The chemical problem at this site on the YgjP-like metallopeptidase domain-containing protein from Oscillatoriales was a mostly helical surface where leucines and isoleucines lay among charged and polar residues. A binder had to cover the greasy side chains without leaving their polar neighbors cut off from both water and hydrogen-bond partners.

Target sequence: MTTSKSPTDYQITIAQIPVQVIRKSIKNLHIGVYPPEGRVRVAAPLHFTDDNIRLAIISRLSWIKKHQAKFAAQPRQSPR

Starting nanobody (VHH): QVQLVESGGGLVQAGDSLRLSCAASGLTFSDYAMGWFRQAPGREREFVASIYGGGVIDYGTDSVKGRFAISRDNAKNTMYLQMNSLKPEDTAVYYCAAVRASGEGRYEGYWGQGTQVTVSS

Structure prediction before any mutation:
């Protein structure tokens, strides 16, 4: 996976977790974990370096893994 | 005021072991998640391992997990990386990092200057 410092929408991998990074005109970094697979998305302020985004993800790894495990524990059955 | 200083790098042969240290000053060490990253020339900085103040550990790949062991000594404000069964592909500058979340999506993070590890065949 190749990352560029210029793009506003790219993917990185941290601790074997694929993370979509979207750079936006915002003040604070936000991390979300989304159903059904537990896809991880980070909305990062425009001034964050790639390395600082990696650090922010590291600071929240436990939270990310907890939320991913919640989705993995949900039964996957035909709708009724 | 915050300083992270790596040490223990060097030139070794494949199959050898090295122990890296990261001495931290100017911060309340137990509040920070600590981590090791590495960067080979022309490549992106790669996550190797992290350890939290509560002792939770994460590794970048299964190959690293089987060969490397991260630890911390909060009394000495020092984090370690024990690297066993070194391979030429482990050659990189190894960087110490410290990070904590501070309220409302704010982060406080620091990097060391790095220590070179070179593994020859």
């Amino acid at each position: 996976m190749t990352t560029s410092k210029s793009p506003t929408d790219y993917q990185i991998t941290i601790a074997q977790i694929p993370v979509q990074v979207i750079r936006k005109s915002i003040k604070n970094l936000h991390i979300g974990v989304y159903p059904p697979e537990g896809r991880v998305r980070v909305a990062a302020p425009l001034h964050f370096t790639d390395d600082n985004i990696r650090l922010a993800i590291i600071s929240r790894l436990s939270w990310i893994k907890k939320h991913q495990a919640k989705f993995a524990a949900q039964p996957r059955q035909s709708p009724r | 005021q915050v300083q992270l200083v790596e040490s223990g790098g060097g030139l070794v042969q494949a199959g050898d072991s090295l122990r890296l240290s990261c001495a931290a000053s100017g911060l309340t060490f137990s509040d920070y998640a600590m981590g090791w990253f590495r960067q080979a020339p022309g490549r992106e900085r790669e996550f190797v391992a992290s350890i939290y103040g509560g002792g939770v550990i994460d590794y970048g790949t299964d190959s690293v997990k089987g060969r490397f062991a991260i630890s911390r000594d909060n009394a000495k404000n020092t984090m370690y990386l024990q690297m066993n069964s070194l391979k030429p592909e482990d050659t990189a500058v190894y960087y110490c990092a410290a990070v904590r979340a501070s309220g409302e999506g704010r982060y406080e993070g620091y990097w060391g200057q790095g220590t070179q590890v070179t593994v020859s065949s």

All structures and binding effects described here came from computation, and none was measured. Numbering ran sequentially along each chain, with no antibody scheme.

In the starting model, the binder's framework residues F37, F47 and W111 covered the target's L55 and I58, while the binder's E44, R45 and D58 formed salt bridges with target R54, D51 and K65, respectively. CDR3 lay along the helix and reached the target's loop at N28 and L29. Each mutant was compared with the reference, meaning the best design so far, which at first was this starting nanobody.

## Mutant 1: G109N

G109N yielded a binder predicted to grip the target less firmly than the reference. In CDR3, G109 had only grazed the target's L55, and asparagine made fuller contact with it. An amide is a poor partner for leucine, so the contact may not have repaid the cost of taking a polar group out of water. Glycine stayed.

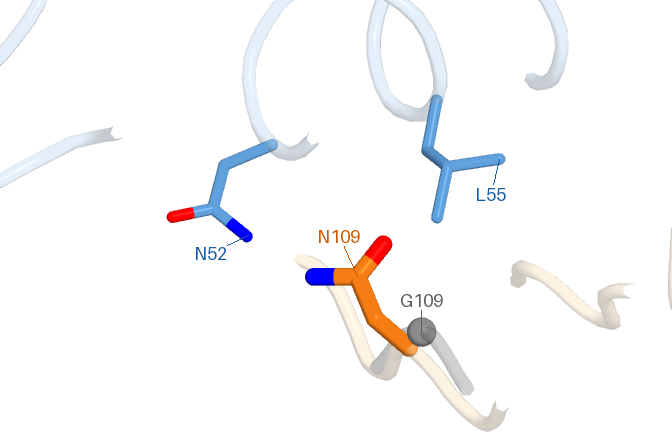
G109N is shown near target N52 and L55, with the old side chain gray, the new one orange and target residues blue. Only one of the repeated predictions is pictured each time, with dashes for its possible hydrogen bonds; the discussion ignores those that don't recur across predictions.

## Mutant 2: S50P

With S50P, the binder was predicted to bind far more weakly than the reference. S50, at the start of CDR2, had been in slight contact with target I58. The mutant could not be placed reliably on the target, so there were no new contacts to interpret. Proline removes a backbone NH and restricts the chain, which may have distorted this strand. It was dropped.

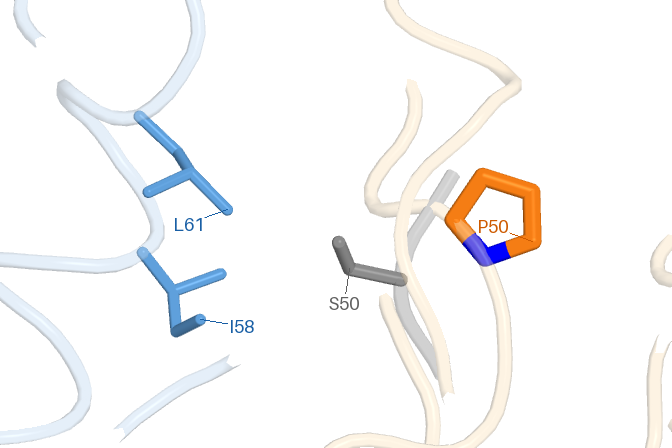
S50P is shown with target I58 and L61.

## Mutant 3: S50F+A98S

For this binder, S50F+A98S was roughly neutral for predicted binding. Phenylalanine reached from CDR2 onto target L55 and I58, while position 98 in CDR3 stayed at the fringe of L55 as either alanine or serine. The added hydrophobic contact brought no net gain, although the two mutations could have offset each other. Neither was kept.

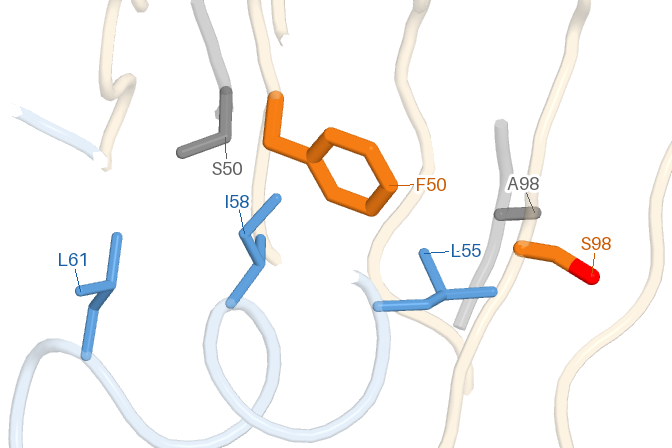
S50F+A98S is shown with target L55, I58 and L61.

## Mutant 4: G109W

The G109W variant was predicted to bind the target worse. Where glycine had offered almost no contact, tryptophan spread over target F48, N52 and L55. However, the binder's R45 and W111 lost their packing against target D51, and its Y107 lost a hydrogen bond to target R60. The indole was probably too bulky to fit without disturbing its neighbors, and the reference stood.

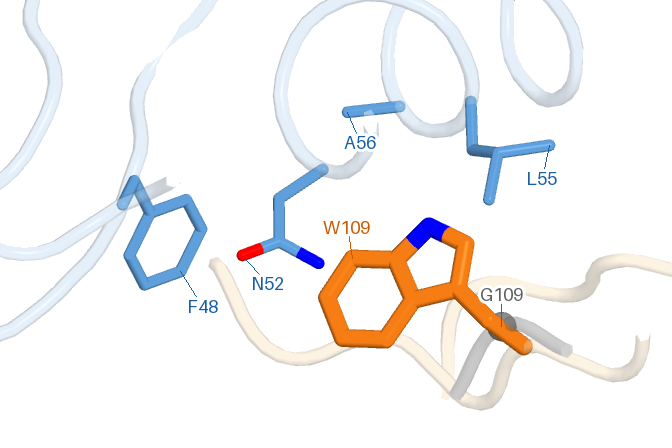
G109W is shown with target F48, N52, L55 and A56.

## Mutant 5: Y107Q+G109N

Y107Q+G109N gave a binder with a weaker predicted grip than the reference. In CDR3, Y107 had rested against target L29, A56, S59 and R60 and hydrogen-bonded to R60, while G109 had only skimmed L55. No dependable model of the mutant complex emerged. G109N had already been unfavorable alone, so this pair could not establish the effect of losing the tyrosine, and it was discarded.

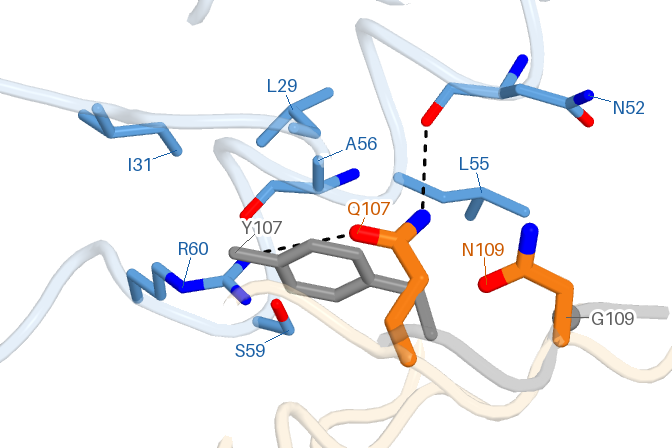
Y107Q+G109N is shown with target L29, I31, N52, L55, A56, S59 and R60.

## Mutant 6: Y110L

The binder carrying Y110L was computed to bind much more weakly than the reference. Y110, at the end of CDR3, had made only glancing contact with target L55, and the mutant's placement was too uncertain to read. So small a contact did not explain so large a loss. The tyrosine, which was retained, may have been supporting the loop's own shape.

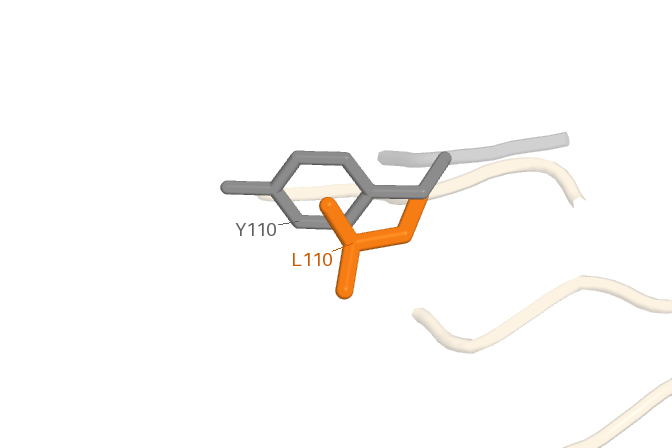
Y110L is shown with no target residue close enough to be drawn.

## Mutant 7: Y110V

Y110V hindered predicted binding. Valine stayed at the edge of target L55, just as tyrosine had, so the contacts again offered no explanation. Both aliphatic replacements had now fared worse, consistent with a role for the tyrosine within the nanobody itself. Y110 remained.

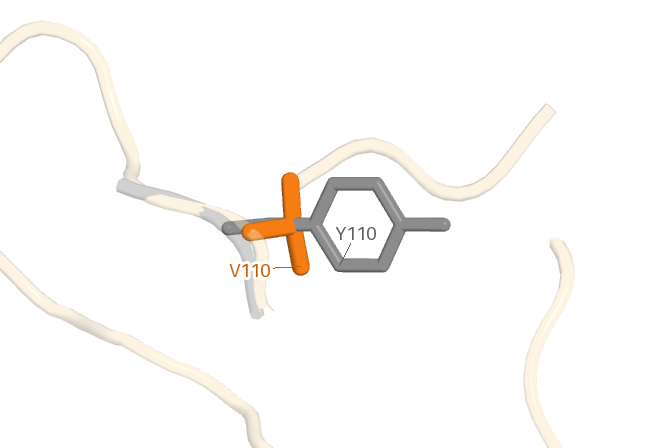
Y110V is shown without target residues, as none lay near enough.

## Mutant 8: Y107T+Y110H

The Y107T+Y110H variant was expected to bind worse than the reference. Threonine kept the contact with target A56 and a hydrogen bond to R60, but gave up the tyrosine's packing against L29, S59 and R60. Histidine at 110 remained marginal to target L55. Keeping the hydrogen bond was evidently not enough, though either mutation could have caused the loss. Both were dropped.

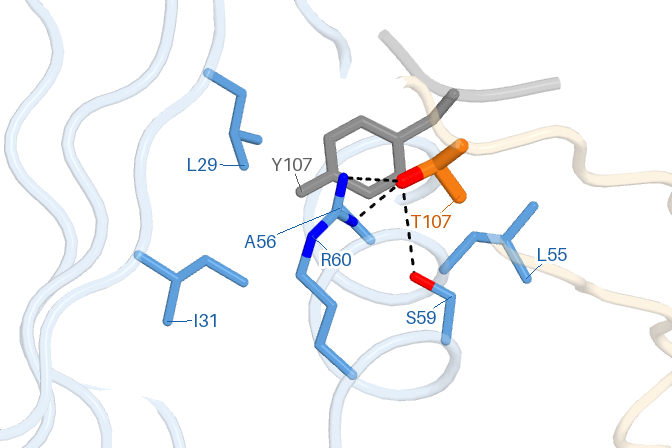
Y107T is shown with target L29, I31, L55, A56, S59 and R60.

## Mutant 9: Y52W+Y107K

Y52W+Y107K yielded a binder modelled as holding the target less firmly. In CDR2, Y52 had leaned on target I58 and hydrogen-bonded to its backbone, while Y107 had spanned the target's loop and helix. The mutant had no trustworthy bound arrangement. Tryptophan lacks the tyrosine hydroxyl, and lysine would have brought a positive charge near target R60, but these possible causes could not be separated. The reference was unchanged.

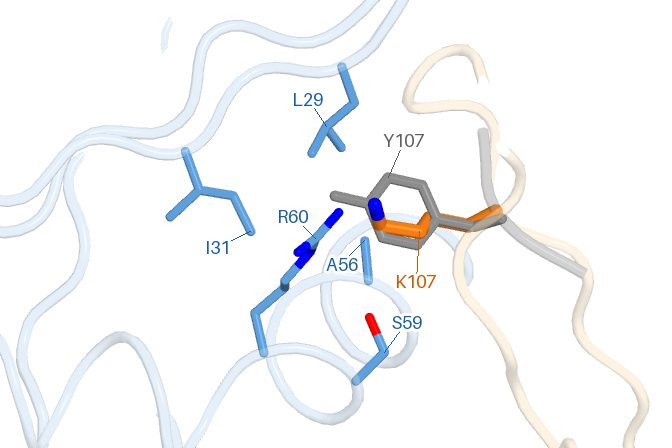
Y107K is shown with target L29, I31, A56, S59 and R60.

## Mutant 10: Y107Q

With Y107Q alone, predicted binding was weaker than the reference's. Of the tyrosine's partners, glutamine retained only target A56, and the binder's F37 also lost contact with target L55. This isolated the cost of the substitution: a flexible amide apparently could not replace a flat ring lying between target L29 and R60. Tyrosine stayed.

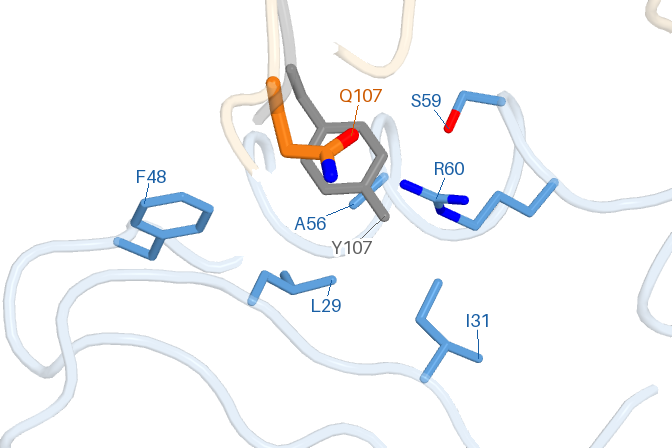
Y107Q is shown with target L29, I31, F48, A56, S59 and R60.

## Mutant 11: G109I

For this binder, G109I helped predicted binding. Unlike glycine, isoleucine pressed against the target's N52, and the nanobody shifted on the target. The binder's F37 gained contact with target D51, F47 with R54, and S50 with I58. In exchange, the binder's E44 lost its salt bridge to target R54, R45 its packing against D51, and F47 its contact with A15.

Given the asparagine and tryptophan results, the position seemed to suit a nonpolar side chain of moderate size, although the gain could also have come from the new seating as a whole. This mutant became the reference.

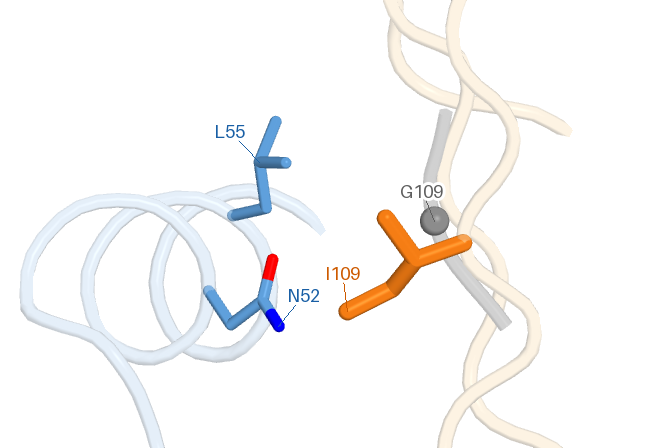
G109I is shown with target N52 and L55.

## Mutant 12: Y52N

The Y52N variant was predicted to bind better than the new reference. After the shift, the binder's Y52 had been lying against target S62 instead of I58, and asparagine only brushed that serine. Less contact did not readily explain the gain, but a small polar side chain may have suited this polar spot better than a large ring. Y52N was carried forward with G109I.

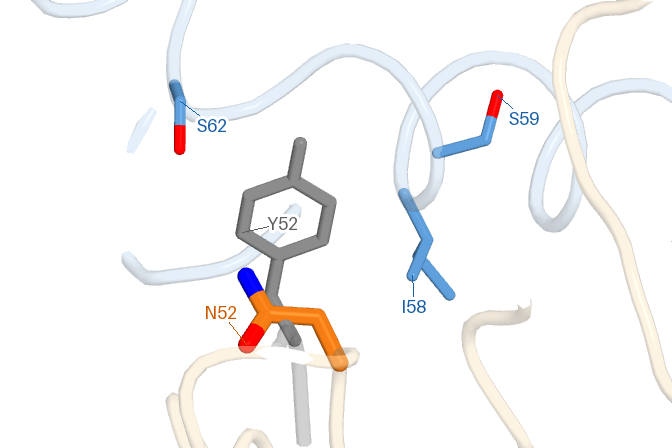
Y52N is shown with target I58, S59 and S62.

## Mutant 13: G105N

G105N yielded a binder expected to grip about as firmly as the reference. In CDR3, G105 had formed a backbone-to-backbone hydrogen bond with target L29. Asparagine instead lay against target N28 and H30, and the binder's G103 gained a backbone hydrogen bond to target R60. The exchange appeared to be an even one, and glycine was kept.

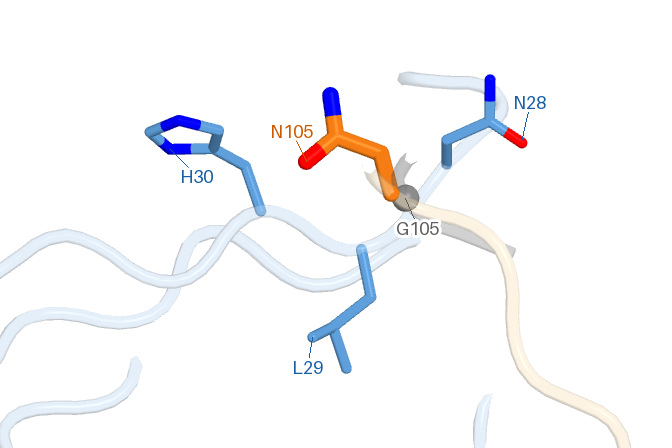
G105N is shown with target N28, L29 and H30.

## Mutant 14: V56I+A101P

With V56I+A101P, the binder was predicted to bind more strongly than the reference. In CDR2, valine had hardly reached target K65, whereas isoleucine settled against both L61 and K65. In CDR3, proline turned alanine's faint contact with target S59 and R60 into close packing.

Lysine and arginine have hydrocarbon stems that can support nonpolar side chains, and proline may also have stiffened the loop. The credit could not be divided between the mutations, and both entered the reference.

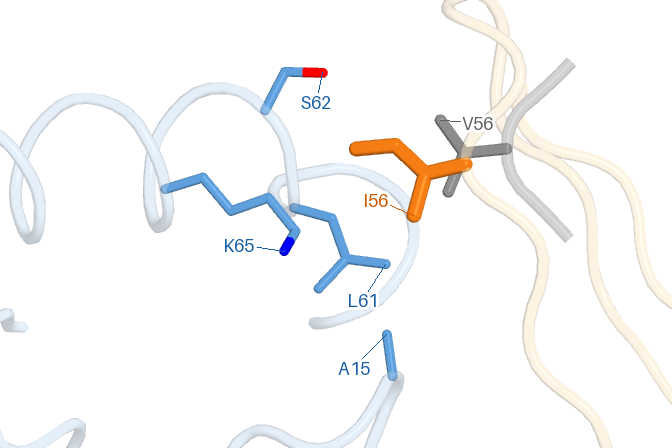
V56I is shown with target A15, L61, S62 and K65.

## Mutant 15: P101M

P101M left predicted binding about where it was. Methionine kept proline's contact with target R60 but not with S59. That suggested that neither the rigid ring nor its S59 contact was essential, and that the position tolerated quite different nonpolar shapes. Proline remained in the reference.

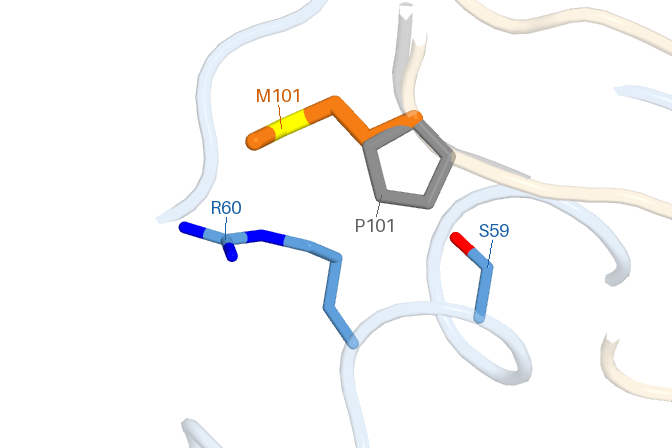
P101M is shown with target S59 and R60.

## Mutant 16: I56V+I109N

The I56V+I109N variant was predicted to bind far worse. Valine at 56 only skirted target A15, L61 and K65, where isoleucine had fitted against the latter two. Asparagine at 109 gave up isoleucine's packing against target N52 and L55, and the binder's E104 lost its backbone hydrogen bond to target N28. Thinning the nonpolar contact in both CDRs probably loosened the interface, though each mutation's share was unknown. Both isoleucines stayed.

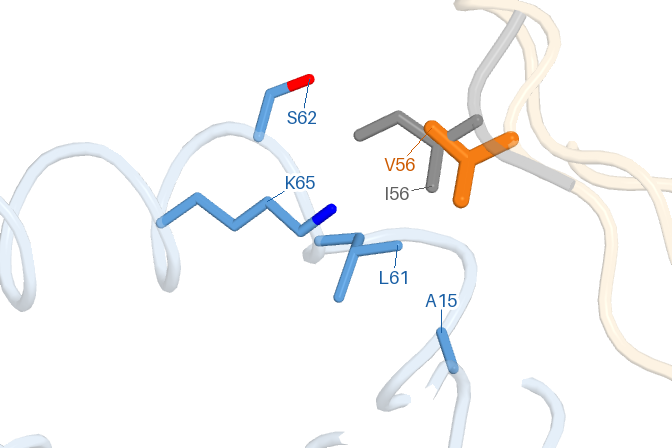
I56V is shown with target A15, L61, S62 and K65.

## Mutant 17: S50R

S50R produced a binder with a looser predicted hold than the reference. Serine had sat against target I58, and arginine extended to L61 as well, with a shift of the whole binder. The binder's F47 moved from target R54 toward I14 and A15, and its D58 gained contact with L61, while its A33 lost target I58 and its F37 lost D51. Since phenylalanine had been tolerated in an earlier pair, charge beside hydrophobic residues seemed a likelier problem than size alone. Serine was kept.

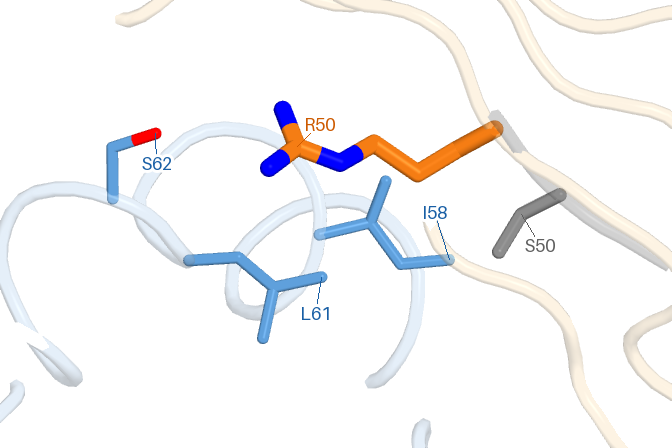
S50R is shown with target I58, L61 and S62.

## Mutant 18: Y107W

The binder with Y107W was computed to bind more weakly than the reference. Tryptophan preserved the contacts with target L29 and A56 and hydrogen-bonded to S59, but lost the tyrosine's packing against R60. A new salt bridge between the binder's D58 and target R54 did not make up the difference. Being aromatic was apparently not enough, and the tyrosine's particular fit seemed to matter. It was retained.

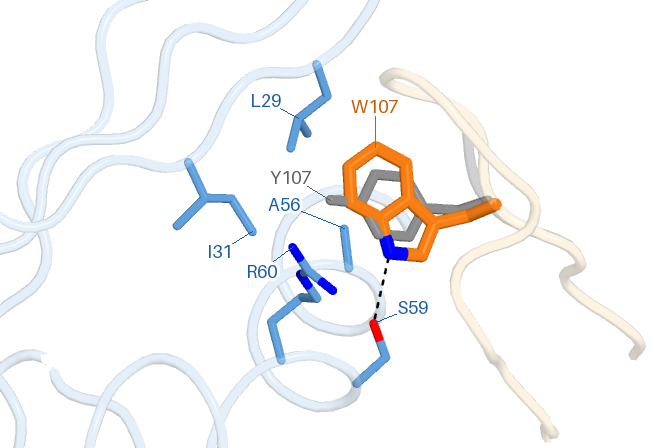
Y107W is shown with target L29, I31, A56, S59 and R60.

## The final design and what the target favored

The best design was mutant 14, which carried Y52N+V56I+A101P+G109I. It was predicted to bind far better than the starting nanobody, and its interface was modelled with confidence.

Final sequence: QVQLVESGGGLVQAGDSLRLSCAASGLTFSDYAMGWFRQAPGREREFVASINGGGIIDYGTDSVKGRFAISRDNAKNTMYLQMNSLKPEDTAVYYCAAVRPSGEGRYEIYWGQGTQVTVSS

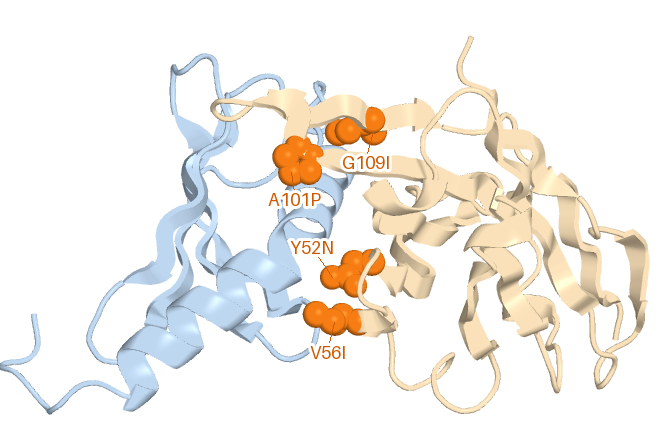
The whole final complex is shown with the target pale blue, the binder pale orange and the side chains that differ from the start as orange spheres.

The predictions favored a hydrophobic center built around target L55 and I58. The binder's F37, A97, V99, I109 and W111 surrounded L55, while its A33, F47 and S50 covered I58. Position 109 did best with a medium-sized aliphatic side chain, which also met target N52. Position 107 did best with tyrosine, lying across target L29, A56 and R60.

Toward the edges, the models favored isoleucine at binder position 56 against target L61 and K65, and either proline or methionine at 101 against target R60, although the benefit of those positions was only seen jointly. A small polar residue suited binder position 52, where asparagine hydrogen-bonded to target S62 in the final model. Other polar links ran from the binder's R45 to target D51, from its D58 to the backbone of target A15, and from the backbones of its E104 and G105 to target N28 and L29.

The predictions argued against proline or arginine at binder position 50, asparagine or tryptophan at 109, and the tested replacements of Y107 and Y110, even though Y110 hardly met the target. Extra contact alone was a poor guide: the models favored side chains that suited the local surface in both size and polarity.